# Editing a nanobody against glycine cleavage system H protein

The target was a bacterial glycine cleavage system H protein.

Target sequence: MSVPTDLLYSKDHEWVKKEADGKVRIGITEFAQKELGDIVFVELPEVGAELSAGDSFGSVESVKTVSELYAPVNGVVSEINDELEDSPEFVNESPYEKAWMIELESVDESAFEQLLDAAAYEKLIG

Starting nanobody, numbered sequentially along its chain: DVQLVESGGGLVQPGGSLRLSCAASESISGISGLAWYRQGPGEQRELVAVIHSSGRTVYADSVKGRFTISRDNAKNMVYLLMSNLRPEDTAVYYCNRGFFAPWGQGTQVTVSS

Here is the predicted structure of the unmutated complex.
């Protein structure tokens, strides 16, 4: 399975995309959605929530499990993907495109140093 | 890393009750979803009950109406109250916060006459 080379990753299987204007978008990887199975519910935080790296920001539920979602970097939630309430299957179908989950602002740039590039993430998932 | 430790299992007769406890090493107030799973002899681990921070609960059909999941954020505890127990509820029960998180030792529940 393909790991996008233009993203950063956490050991908890979240991806981070740097946006213009200093914001980031966050979701879960192709590997994670495949391991979890068919997603039936996504719980996301409220806009305005303040997160530190490692904080839970929500959860995903499949027919066989529930998994916590962890903030890979600090920030303040500036937007959430409302489409995932009605269409949680986007997490399976389009994890890197349609199924972005939260957008963070006020991100400390030094936080990116703790993240994995695509090659390192490929080694993690093996 | 939050450690979750299961306890409260034991031997019980059919129709009996047990309350399982899941003690967290750190605060659970920031944890969105917590769940109980079980694994019977020779079976795959299966989801039993979920409790979200929003208050949403979900139960497997096989335990619906008999089991109640709850959480006490002040005590850093998650509970599974099991009523009207049946022999098929015999399993090791696990508490976990996610598919990718490490699994604990679990707590054995045996329902036998």
């Amino acid at each position: 399975m393909s790991v996008p080379t233009d993203l950063l990753y956490s050991k908890d299987h979240e991806w981070v995309k740097k946006e213009a204007d200093g914001k980031v978008r966050i979701g879960i990887t192709e590997f994670a959605q495949k391991e979890l199975g068919d997603i039936v519910f996504v719980e996301l935080p409220e806009v305005g929530a303040e997160l530190s790296a490692g904080d839970s920001f929500g959860s995903v539920e499949s027919v066989k499990t529930v998994s916590e979602l962890y903030a890979p970097v600090n920030g303040v939630v500036s937007e959430i993907n409302d489409e995932l309430e009605d269409s949680p299957e986007f997490v399976n179908e389009s994890p890197y495109e349609k199924a972005w989950m939260i957008e963070l602002e006020s991100v400390d740039e030094s936080a990116f140093e703790q993240l994995l590039d695509a090659a390192a993430y490929e080694k993690l998932i093996g | 890393d939050v450690q979750l430790v299961e306890s409260g299992g034991g031997l019980v007769q059919p129709g009996g009750s047990l309350r399982l406890s899941c003690a967290a090493s750190e605060s659970i107030s920031g944890i969105s979803g917590l769940a109980w799973y079980r694994q019977g002899p020779g079976e795959q681990r299966e989801l039993v009950a979920v409790i979200h921070s929003s208050g949403r609960t979900v139960y497997a059909d096989s335990v619906k109406g008999r089991f109640t999941i709850s959480r006490d954020n002040a005590k850093n505890m998650v509970y599974l109250l099991m009523s009207n127990l049946r022999p098929e509820d015999t399993a090791v029960y696990y508490c976990n916060r996610g598919f990718f998180a490490p699994w604990g030792q679990g707590t054995q529940v045996t329902v036998s006459s």

All structures and binding effects here were computed rather than measured, and they may be mistaken.

## 1. F99R

The binder's F99, in CDR3, lay against the target's helical E35 and L36 and strand residue T65, and its backbone hydrogen-bonded with that of V66. The F99R variant's predicted binding was far weaker than that of the baseline, the best design so far.

No reliable pose emerged. Although arginine might have paired with E35, the site probably needed a broad, uncharged ring to cover L36 and T65.

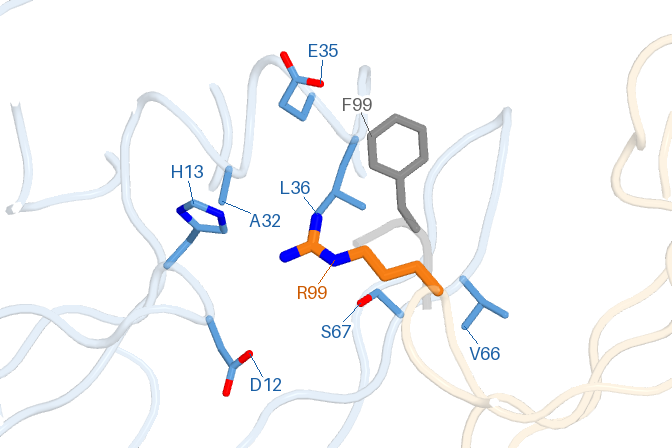
Close-up of F99R, with the old side chain in gray, the new one in orange and target residues, including E35, L36 and V66, in blue. Each close-up shows one of several predicted models, with close polar atoms joined by dashes; a bond that most other predictions lack is treated as absent in the text.

## 2. V50W, R56V and F99N

In the binder's CDR2, V50 touched the target's V66, while R56 rested on its F41 and formed a salt bridge with its E61. Both were edited along with F99. With V50W, R56V and F99N, modelled binding dropped steeply.

The binder could not be placed with confidence. Added bulk, a lost charge pair and a missing ring were all plausible causes, and this variant could not separate them.

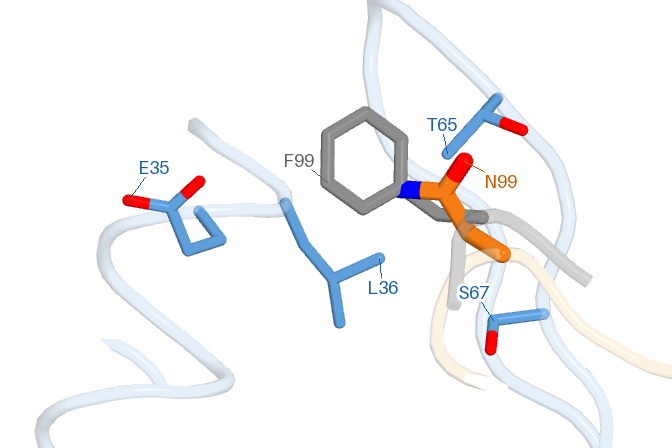
Close-up of F99N with the target's E35, L36, T65 and S67.

## 3. G33F, R56S and F99I

The binder's G33, in CDR1, hydrogen-bonded through its backbone to the target's E68. It was edited together with R56 and F99, which met the target's F41 and L36, among others. With G33F, R56S and F99I, the binder was expected to bind much less tightly.

The pose was again uncertain. Isoleucine kept position 99 hydrophobic, but crowding at 33 or the loss of R56 could have masked its effect.

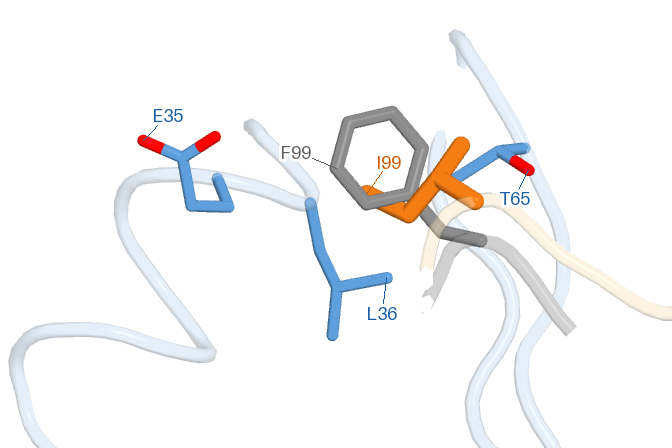
Close-up of F99I with the target's E35, L36 and T65.

## 4. A35R

The binder's A35, in CDR1, only grazed the target's V66. A35R left it a far weaker binder in the prediction.

There was no dependable pose from which to read new contacts. A light contact need not mean spare room: arginine probably could not fit its long, charged side chain beside the target's strand.

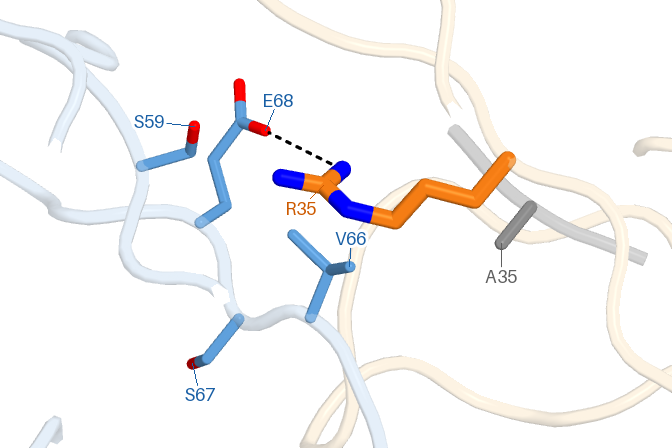
Close-up of A35R with the target's S59, V66, S67 and E68.

## 5. G33D

This variant changed only the binder's G33, whose backbone bonded to the target's E68. Against the target, the G33D form was predicted to perform worse than the baseline.

No trustworthy pose was found. Aspartate brought a negative charge near E68 and a side chain where there had been none, and either could have disturbed the fit.

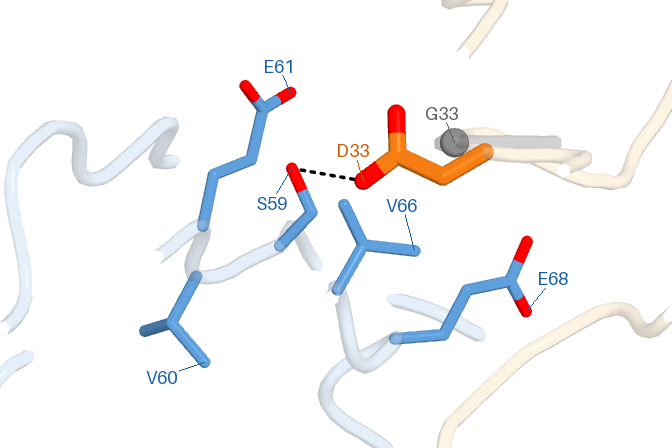
Close-up of G33D with the target's S59, E61, V66 and E68.

## 6. G30P

The binder's G30, in CDR1, brushed the target's S56 and E68. The binder bearing G30P was predicted to stick to the target better than the baseline, and the edit was carried forward.

Proline itself merely skimmed E68, and the changes lay elsewhere. The binder's S32 gained hydrogen bonds to the target's S56 and E68, and its A35 settled against the target's V66. Meanwhile S32 lost touch with the target's E43 and G58, and the binder's H52 stopped leaning on E43. Proline restricts the backbone, so it may have helped by shaping the loop.

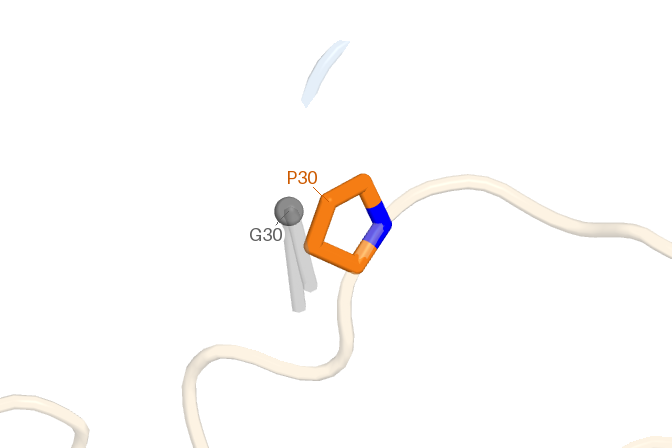
Close-up of G30P, with no target residue near enough to be drawn.

## 7. R97K

The binder's R97, in CDR3, lay along the target's E68, sharing a salt bridge and backbone hydrogen bonding with it. For the R97K variant, computed binding was far weaker than the baseline's.

Lysine kept the backbone pairing and hydrogen-bonded to the target's Y70, but the salt bridge vanished, as did the bond from the binder's G33 to E68. Positive charge alone was apparently insufficient. Arginine's flat, branched tip probably engaged the carboxylate in a way lysine could not.

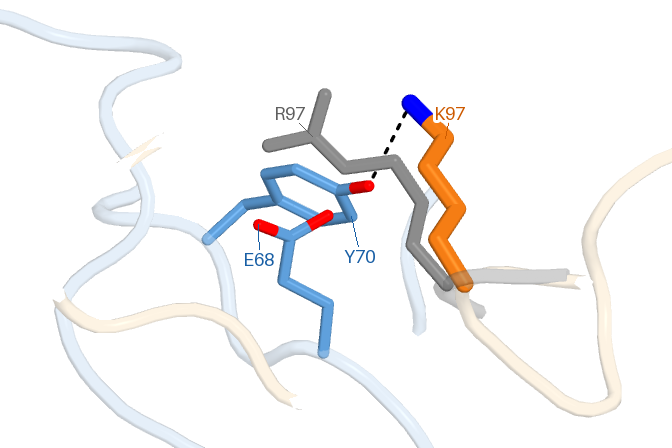
Close-up of R97K with the target's E68 and Y70.

## 8. R56S

Here the binder's R56, which covered the target's F41 and paired with its E61, was edited alone. With R56S, binding fell sharply in the model.

Serine made no lasting contact with the target, and the binder's H52 lost its hydrogen bond to the target's S59. Contacts gained in CDR1 and CDR3 did not compensate. Arginine likely suited this spot because it could both lie on an aromatic ring and reach an acid.

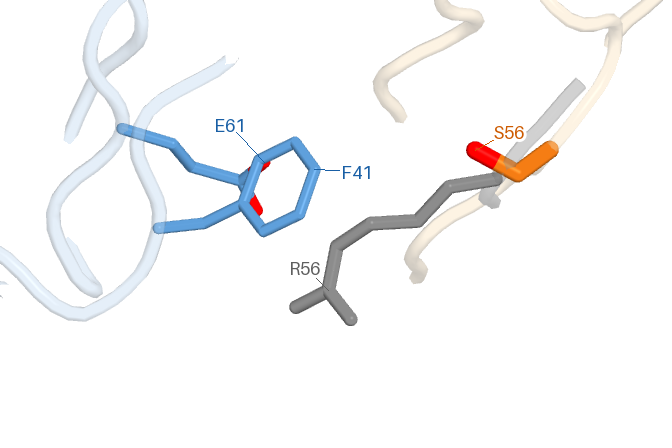
Close-up of R56S with the target's F41 and E61.

## 9. S54K, F99Y and F100W

The binder's S54, in CDR2, hydrogen-bonded to the target's E43. Its F99 met the target's E35, L36, T65 and S67, and its F100 met H13, A32 and E35. With S54K, F99Y and F100W, the binder was expected to bind more tightly, and all three edits entered the baseline.

K54 kept a backbone bond to E43, lay along that residue and reached into a target loop, bonding to the backbone of L44 and forming a salt bridge with E46. Y99 preserved the phenylalanine's contacts, while W100 spread farther over the target's helix to F31 and L36. Both the new charge pair and the larger ring could have helped, but no edit could be credited individually.

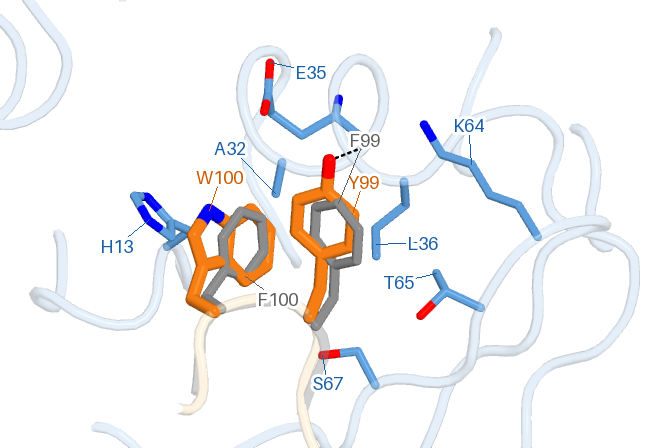
Close-up of F99Y and F100W with the target's H13, A32, E35, L36 and T65.

## 10. P30G

This edit restored glycine at the binder's P30, which had only slight contact with the target's E68. By prediction, P30G left an about equally good binder, and the baseline kept its proline.

Glycine brushed the target's S56 and E68, and the binder's S32 traded hydrogen bonds with those residues for bonds to the target's E43 and S59. The loop seemed to have alternative arrangements of similar worth. The contacts did not explain why proline's earlier advantage had faded.

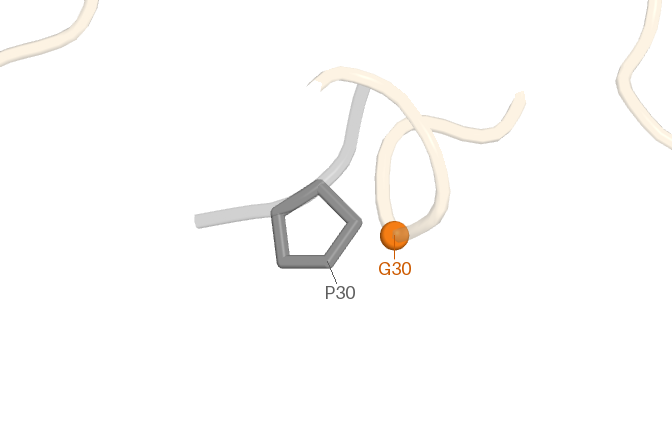
Close-up of P30G, with no target residue within drawing range.

## 11. H52K, R56W and W100T

The binder's H52, in CDR2, touched the target's F41 and E43 and hydrogen-bonded to its S59 and E61. R56 shared F41 and E61 with it, and W100 covered the target's H13 and nearby helix. The H52K, R56W and W100T form performed far worse than the baseline in the prediction.

The binder adopted a different pose. K52 met the target's E85 and P88, W56 skimmed I39 and V40, and T100 bonded to E43. Altering CDR2 and CDR3 together probably removed too much of what had held the original orientation.

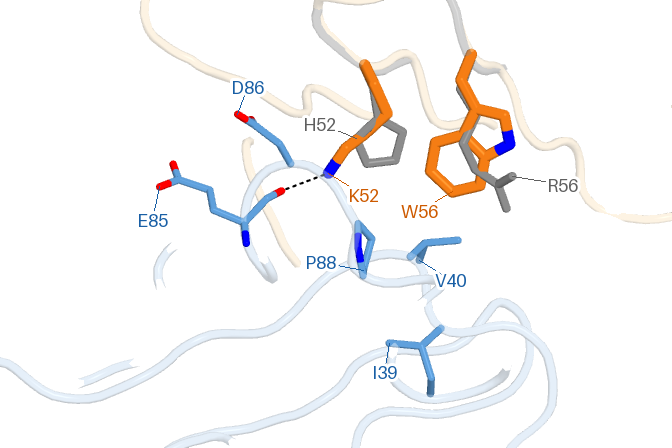
Close-up of H52K and R56W, with the old binder laid onto the new pose and the target's I39, V40, E85 and P88 drawn.

## 12. H52A

This time the binder's H52, nestled among the target's F41, E43, S59 and E61, was changed alone. The binder bearing H52A was predicted to stick far less well than the baseline.

Alanine retained only a faint contact with E43, and the binder's S32 lost a hydrogen bond to the target's E68. Histidine probably fitted because its compact ring offered both a surface for F41 and polar atoms for S59 and E61.

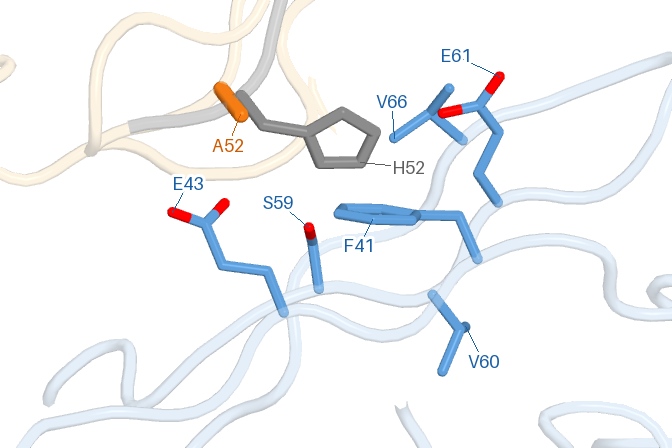
Close-up of H52A with the target's F41, E43, S59 and E61.

## 13. G33R

The binder's G33 still made its backbone bond to the target's E68. The G33R variant's modelled binding was far weaker than the baseline's.

Arginine nevertheless formed salt bridges with the target's E43 and E68, hydrogen-bonded to its S56 and pressed against its G58 and S59. However, the backbone bonds from binder positions 32 and 33 to E68 disappeared. Since aspartate had also fared poorly, as had the variant containing phenylalanine, the loop probably needed glycine's small size or flexibility to sit close.

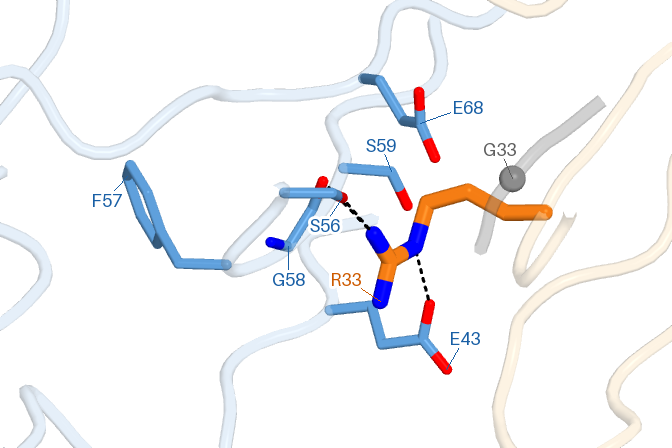
Close-up of G33R with the target's E43, S56, G58, S59 and E68.

## 14. V58S

The binder's V58, in CDR2, made only glancing contact with the target's E61. With V58S, binding rose according to the model, and the edit joined the baseline.

Serine hydrogen-bonded to E61, and the binder's V50 came to rest against the same glutamate. A small hydroxyl group was likely a better neighbor for the carboxylate than valine's methyl groups had been.

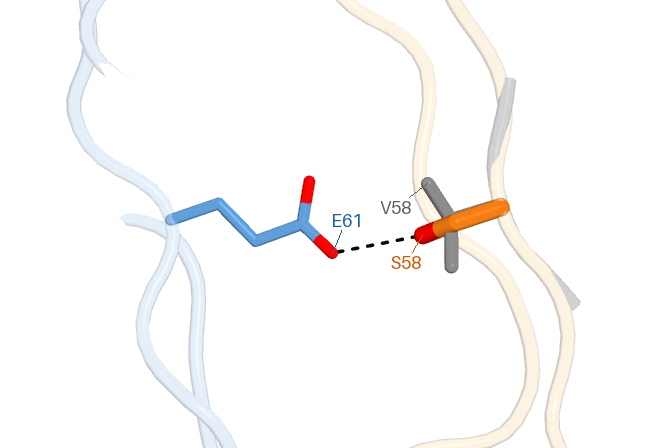
Close-up of V58S with the target's E61.

## 15. S53R, K54D and W100K

The binder's S53, in CDR2, hydrogen-bonded to the target's E43, K54 paired with its E46, and W100 lay over its H13, A32, E35 and L36. With S53R, K54D and W100K, the binder was expected to bind much less tightly.

R53 kept the backbone bond to E43 and reached the backbone of the target's F57. D54 lost the salt bridge and placed its negative charge near E43. K100 gave up the tryptophan's contacts for a bond to the backbone of the target's D12. Repulsion and lost aromatic coverage were both likely costs, though their shares were unknown.

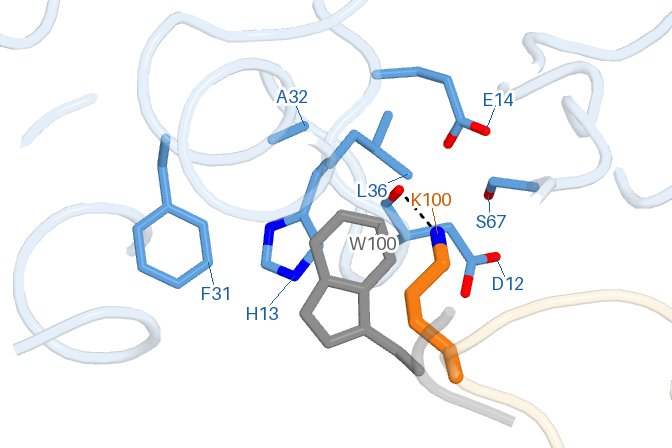
Close-up of W100K with the target's D12, H13, A32 and L36.

## 16. V50L

The binder's V50 sat against the target's E61 and V66. V50L left it a weaker binder in the prediction, and the baseline stood.

Leucine touched the same residues, but the binder's framework residue Y37 no longer lay against the target's T65 or bonded to the backbone of V66. The binder's Y99 also lost a hydrogen bond that it made to the target's E35 in the baseline. The longer side chain may have nudged the surfaces apart.

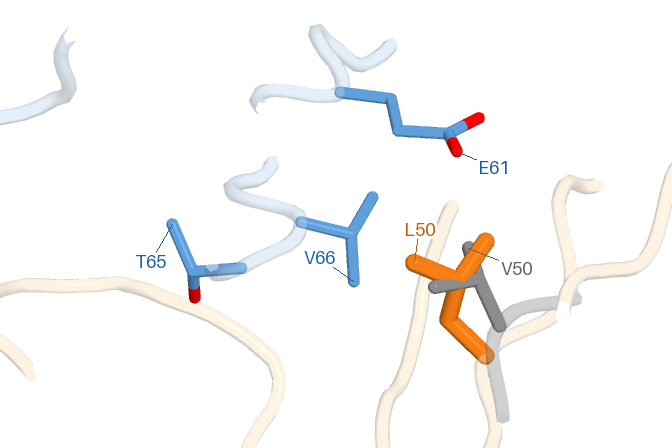
Close-up of V50L with the target's E61, T65 and V66.

## What this target wants from a binder

The best design carried G30P, S54K, V58S, F99Y and F100W. Its modelled interface was confident, and its predicted binding was far stronger than that of the start.

Final sequence: DVQLVESGGGLVQPGGSLRLSCAASESISPISGLAWYRQGPGEQRELVAVIHSKGRTSYADSVKGRFTISRDNAKNMVYLLMSNLRPEDTAVYYCNRGYWAPWGQGTQVTVSS

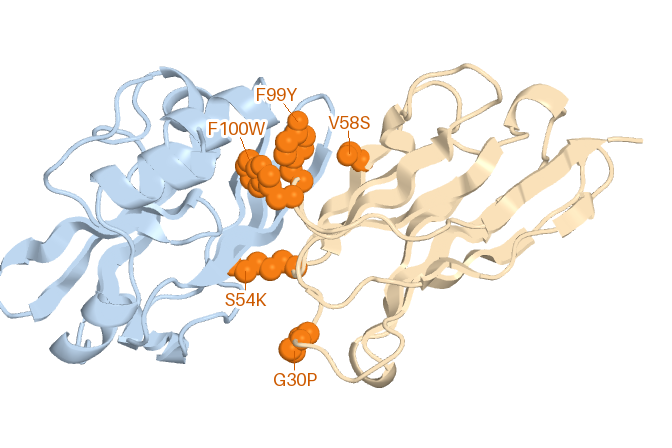
The whole final complex, with the target in pale blue, the binder in pale orange and side chains that differ from the start as orange spheres.

The predictions favored closely fitted partners for the target's acidic strands. The binder's R97 paired with the target's E68, where even lysine fell short. Its H52 and R56 combined contact with the target's F41 and polar bonds to E61, and S58 added a hydroxyl for that same acid. K54 reached the target's E46, though it was never tested alone.

Over the target's H13 and the helix bearing A32, E35 and L36, the predictions favored aromatic rings at binder positions 99 and 100, with tyrosine and tryptophan supported as part of a combined edit. The binder's framework residues Y37 and L47, never edited, met the target's K64 to V66 stretch.

Where the surfaces came close, the predictions favored small binder residues: glycine at 33, alanine at 35 and valine at 50, with proline optional at 30. They argued against adding bulk at 33, 35 or 50, trimming H52 or R56, placing acids beside the target's glutamates, and introducing arginine at the expense of a ring or a backbone bond simply because the target was acidic.